User: The surface this binder covers on a bacterial CHRD domain-containing protein is mostly loops, with a few strand residues. The binder is a 90-residue minibinder that meets it with its third and fourth helices and the loop between them.

Target: MTVSLGQQNGSGESGSATLTKVGDRTKVVINLQSSSATAISQPAHIHKGSCAKLDPTPQYALTNVRVGKSTTTVNVKLDDLRKGSYAINVHKSMADLKTYVACGDIGSAKPSPSGGSGGYKY

Starting binder: MSYKELVRAAAEAFLSYNGNKERMKRVIEEMARAIKTGNYTPEEREILEDLLAFLIGFYKYLSSDDKDLKAVFKVEIARFKKLIERLLRQ

A model of the two together, with the target as the first chain:
Amino acid sequence: MTVSLGQQNGSGESGSATLTKVGDRTKVVINLQSSSATAISQPAHIHKGSCAKLDPTPQYALTNVRVGKSTTTVNVKLDDLRKGSYAINVHKSMADLKTYVACGDIGSAKPSPSGGSGGYKY
Amino acid sequence: MSYKELVRAAAEAFLSYNGNKERMKRVIEEMARAIKTGNYTPEEREILEDLLAFLIGFYKYLSSDDKDLKAVFKVEIARFKKLIERLLRQ
């Protein structure tokens, strides 16, 4: 699945994250673009909540974003991320963790997917 | 300063922190200058830049009562502690 990452705090940083099921784990690939210079290494995490109301305590750490890219396999099922309320958040730098630069909501509390992806029948 | 000397300095500043914030600030400044002017491999430079950014964040953590900053930084403390211990064994 693809999560859109919107800029935060006027950062000029935006892009997407691709989440792929890997057994009982989830591969998270972040790709960011920036209109201006950024810190060389930007911490990234999965947090509970939404981008509008983010729990500041991270649930899962991702590798730092470097040259606009981060790849991590986290020990959580993709379906659990999709069923819960989680967001992918990128911080400006390790030296400024309070400033968010990109964020995207992973999933919703929706009952089930619709439109032929089907879950279900699977 | 050599790569190993800088790693050791960062390790002492973080793992053996004893309340002396001015010493921590001096280590941060010395690392920043060394990274800017020194010769390091690309891998070494990446590690040194991560350690420098971590120490700057740690200095702010020590001086802050901001709960949100403390919550996220505690996750990074655990991660960087493991990294530093591994680097010291090399």

How should I read the trials?

Reply: All structures and binding effects here are predicted by a model, not observed in experiments. Each trial mutates the running best binder and is compared with it; only improvements carry forward.

User: The binder's loop residue D66 forms a salt bridge with target K98. What does D66A do?

Reply: Predicted binding is weaker. Alanine makes no steady contact, and losing the charge pair probably explains the drop.

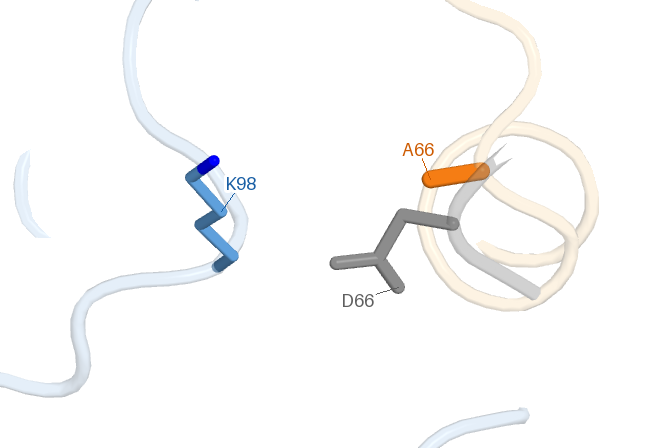
D66A beside target K98, with the old side chain gray, the new one orange and the target blue. Only one of the repeated predictions is pictured each time, with dashes for its possible hydrogen bonds; the text goes by what most predictions agree on, which may be fewer bonds.

User: What about E46S+E76Y? In helix 3, E46 pairs with target R66; in helix 4, E76 hydrogen-bonds to target H45 and touches M94.

Reply: The calculation disfavors it. Serine hydrogen-bonds to R66, and tyrosine keeps both partners while adding target P43. However, binder R79 loses its bond to target N64, so the ring may displace its neighbors.

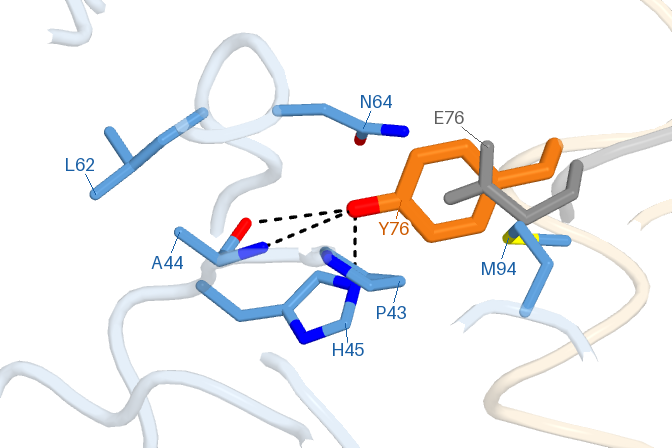
E76Y with target P43, H45, N64 and M94.

User: And V72P? This helix 4 valine rests against target P58 and L97.

Reply: It is expected to enhance affinity and joins the running best. Proline keeps both contacts and adds target H91. Although proline often strains helices, its compact ring may suit this spot.

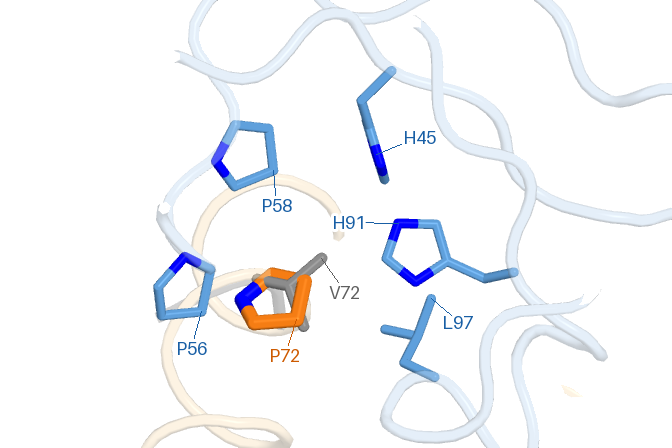
V72P among target P58, H91 and L97.

User: Next is A53V+E76D. A53, in helix 3, grazes target M94 and A95, while E76 contacts H45 and M94.

Reply: This is a far poorer predicted binder, with no reliable bound arrangement. Aspartate may be too short, or branched valine awkward in the helix, but their effects cannot be separated.

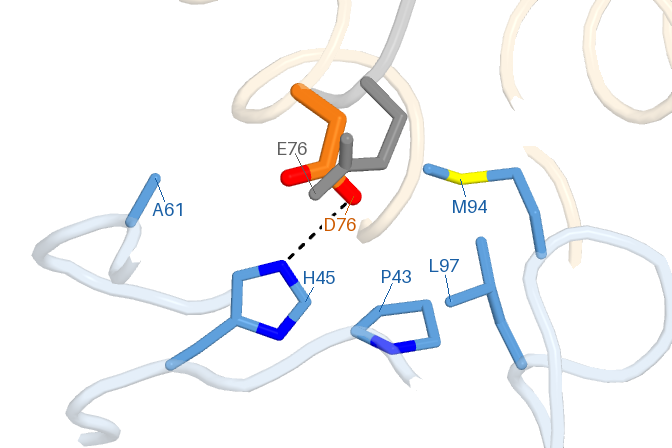
E76D near target H45 and M94.

User: In helix 4, A71 touches target P56 and T57, and P72 sits against target P58, H91 and L97. What comes of A71Q+P72F?

Reply: It is expected to reduce affinity sharply, and the model finds no convincing way to seat the binder. Both side chains grow, so either may be too bulky for this close approach.

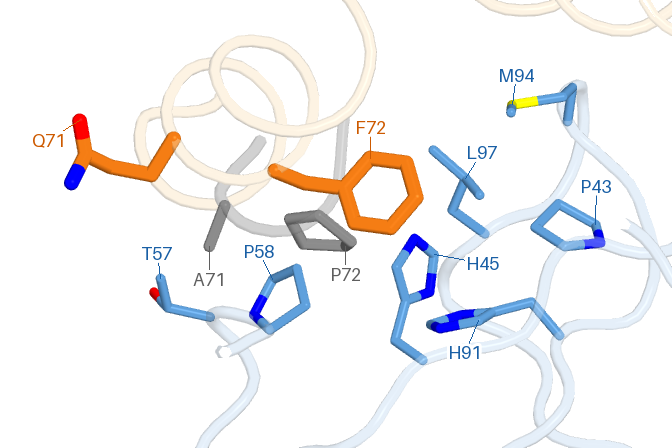
A71Q+P72F near target T57, P58, H91 and L97.

User: How about A53F+D68N? A53 only grazes target M94 and A95, and helix 4's D68 just brushes target P56 and K98.

Reply: Predicted binding is stronger, and both mutations carry forward. Phenylalanine lies against target I40, S93 and A95, while asparagine stays peripheral. The ring plausibly covers unused surface, though removing the charge could also contribute.

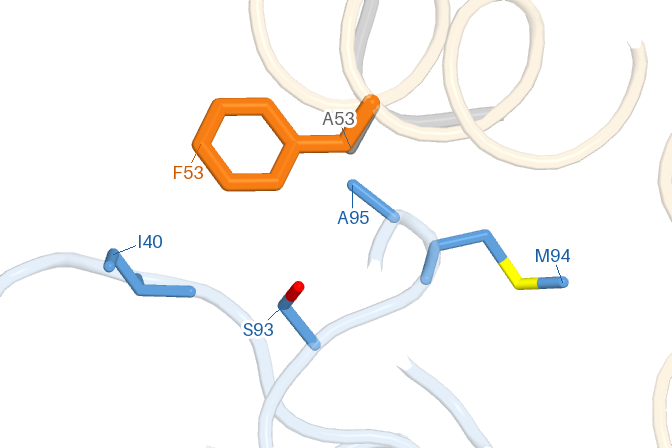
A53F with target I40, S93 and A95.

User: Then N68Y+L69V? Both old residues skim target L97 and K98, and N68 also skims P56.

Reply: The pair is favored by the calculation and enters the running best. Tyrosine settles against P56 and valine against K98. Firmer nonpolar contact is the likely gain, from either or both.

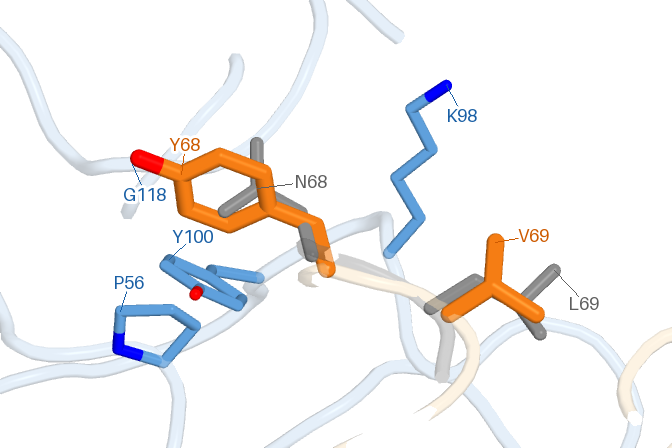
N68Y+L69V beside target P56, K98 and Y100.

User: K67, in helix 4, leans on target P56. What happens with K67F?

Reply: Binding becomes much less likely, by the model. Phenylalanine still touches P56, but binder F53 loses target S93 and A95, suggesting a shift across the interface.

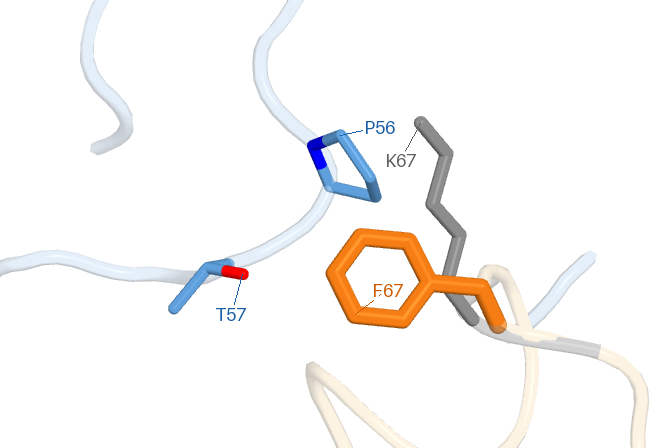
K67F beside target P56 and T57.

User: What of D50W+P72S? D50, in helix 3, pairs with target R66, and P72 meets target P58, H91 and L97.

Reply: Predicted binding is far weaker, and the binder cannot be placed confidently. Serine may underfill the proline's site, or tryptophan may crowd its surroundings.

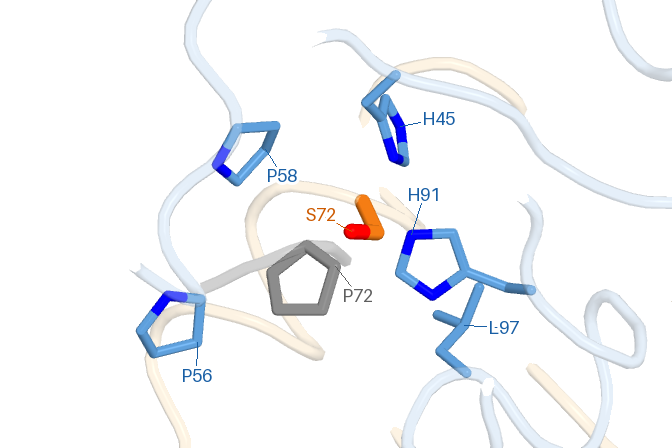
P72S among target P58, H91 and L97.

User: And P72G+E76Y, changing that same proline and the glutamate bonded to target H45?

Reply: It is strongly disfavored by the calculation, leaving no trustworthy complex to inspect. Glycine could cost both packing and rigidity, but the tyrosine may share responsibility.

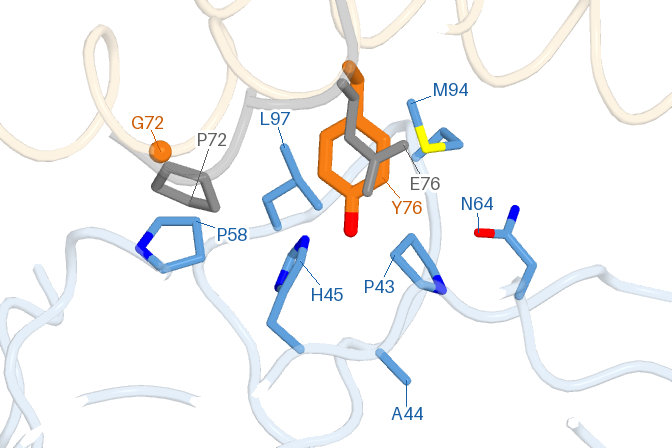
P72G+E76Y near target H45, P58, M94 and L97.

User: In helix 3, F54 contacts target M94 and I56 contacts target A95. How does F54L+I56F fare?

Reply: It is expected to reduce affinity greatly. The new phenylalanine keeps A95, but leucine scarcely reaches M94, and binder F53 loses target S93. These losses may outweigh new contacts from binder Y61 to target A95 and D96.

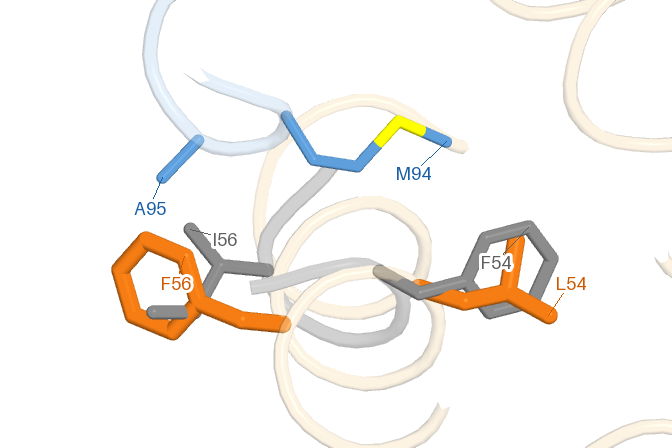
F54L+I56F beside target M94 and A95.

User: What does Y68D do to the design, given that Y68 sits against target P56?

Reply: It makes a much poorer predicted binder. Aspartate touches target K98 instead, without a salt bridge. This suggests that the ring against P56 is valuable.

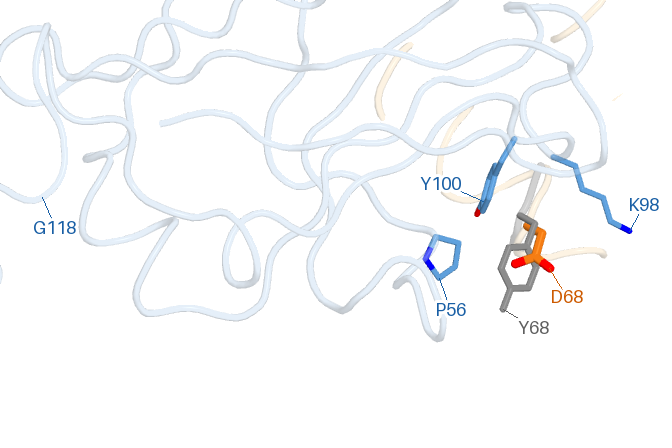
Y68D with target P56, K98 and Y100.

User: Does E76N alter things? The glutamate engages target H45 and M94.

Reply: Predicted binding weakens. Asparagine retains both interactions, so the contacts do not explain it; glutamate's charge or reach may matter.

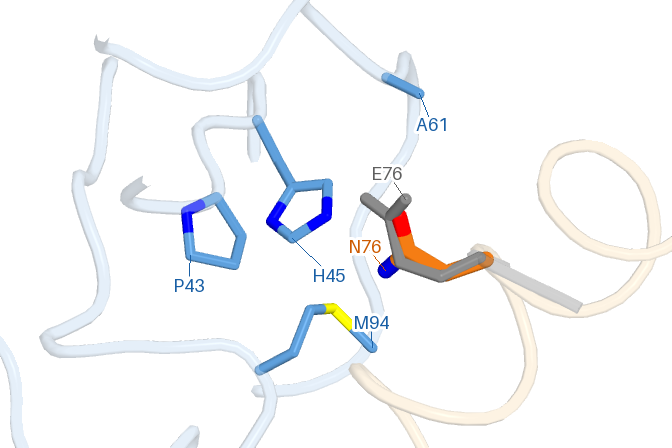
E76N near target H45 and M94.

User: E46 and D50 both form salt bridges with target R66. What about E46M+D50N?

Reply: Predicted binding is essentially unchanged, so the running best stays. Methionine has no steady partner, and asparagine only brushes target S41 and N64. The bridges appear dispensable, perhaps because water competes for these charges.

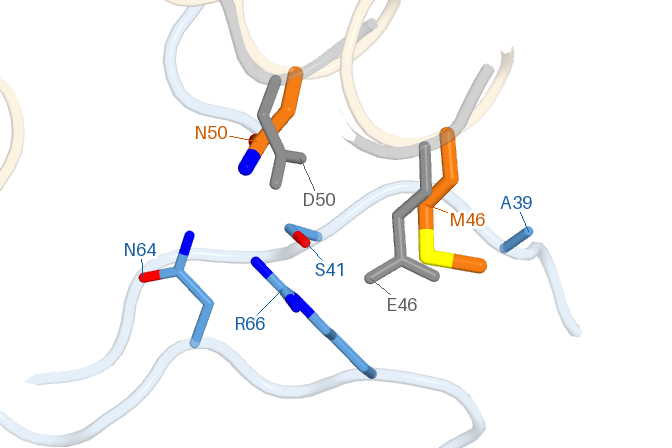
E46M+D50N near target S41, N64 and R66.

User: And F73Y+V75E? In helix 4, F73 lies against target M94 and L97, and V75 against target P58.

Reply: By the model, this design is far less likely to bind. Tyrosine keeps L97 but loses M94, while glutamate remains on P58. Both bring polar groups to nonpolar partners, which is probably costly.

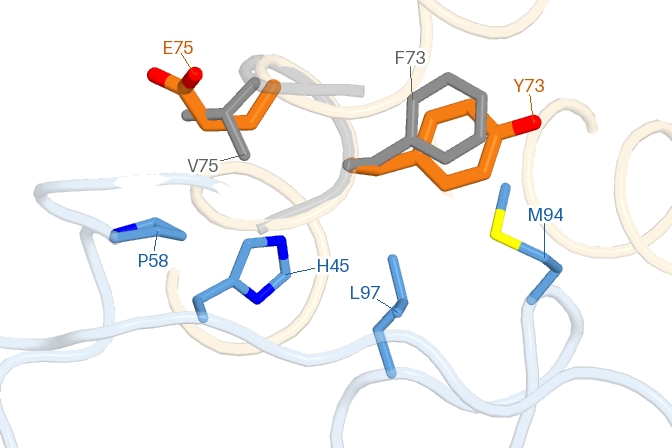
F73Y+V75E with target P58, M94 and L97.

User: What if Y68W replaces the tyrosine on target P56?

Reply: That is expected to reduce affinity. Tryptophan keeps P56 and adds target L54, K98 and Y100, so contacts alone do not explain the result. The larger ring may fit less comfortably.

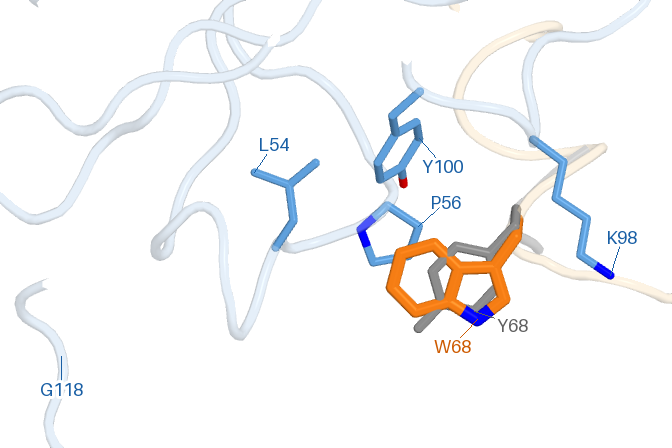
Y68W among target L54, P56, K98 and Y100.

User: How about K67W+F73I? K67 touches target P56, and F73 touches target M94 and L97.

Reply: The calculation disfavors the pair. Tryptophan keeps P56 and hydrogen-bonds to target T57, but isoleucine holds only L97. Binder F54 also loses M94, and F53 loses target S93 and A95. A looser grip on that target loop is the likely cost.

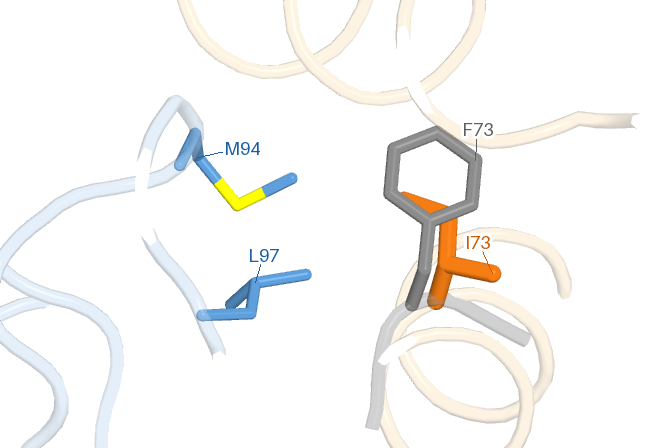
F73I beside target M94 and L97.

User: Which design is best overall?

Reply: The one carrying A53F+D68Y+L69V+V72P. Its predicted binding is far stronger than the starting binder's, and its interface is modelled confidently.

Its sequence: MSYKELVRAAAEAFLSYNGNKERMKRVIEEMARAIKTGNYTPEEREILEDLLFFLIGFYKYLSSDDKYVKAPFKVEIARFKKLIERLLRQ

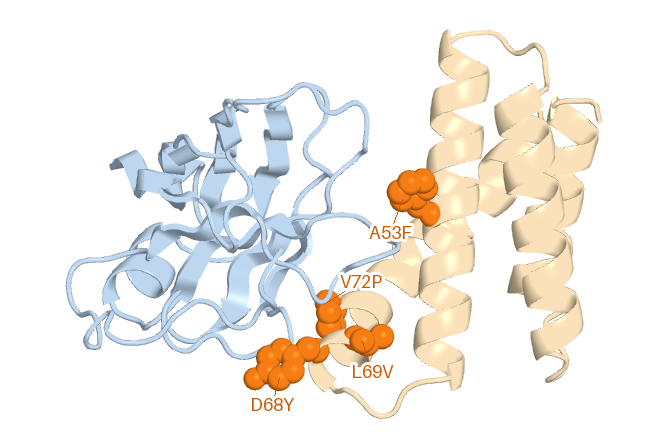
The whole final complex, with the target pale blue, the binder pale orange and the side chains that differ from the start as orange spheres.

User: What does this target want from a binder?

Reply: The predictions favor nonpolar coverage of two target stretches, P56 to P58 and S93 to K98. On the binder, that means a compact proline at 72 and tyrosine at 68 rather than aspartate or tryptophan. They also favor keeping E76 facing target H45, D66 opposite target K98, and lysine at 67.

With less certainty, because these positions changed only in pairs, they favor phenylalanines at binder positions 53, 54 and 73 around target M94 and A95, isoleucine at 56, and valines at 69 and 75. The salt bridges to target R66 seem optional.

The predictions argue against aromatic rings at binder position 67, larger side chains at 71 and 72 together, polar groups at 73 and 75 together, and changes that loosen contact with target M94 and A95.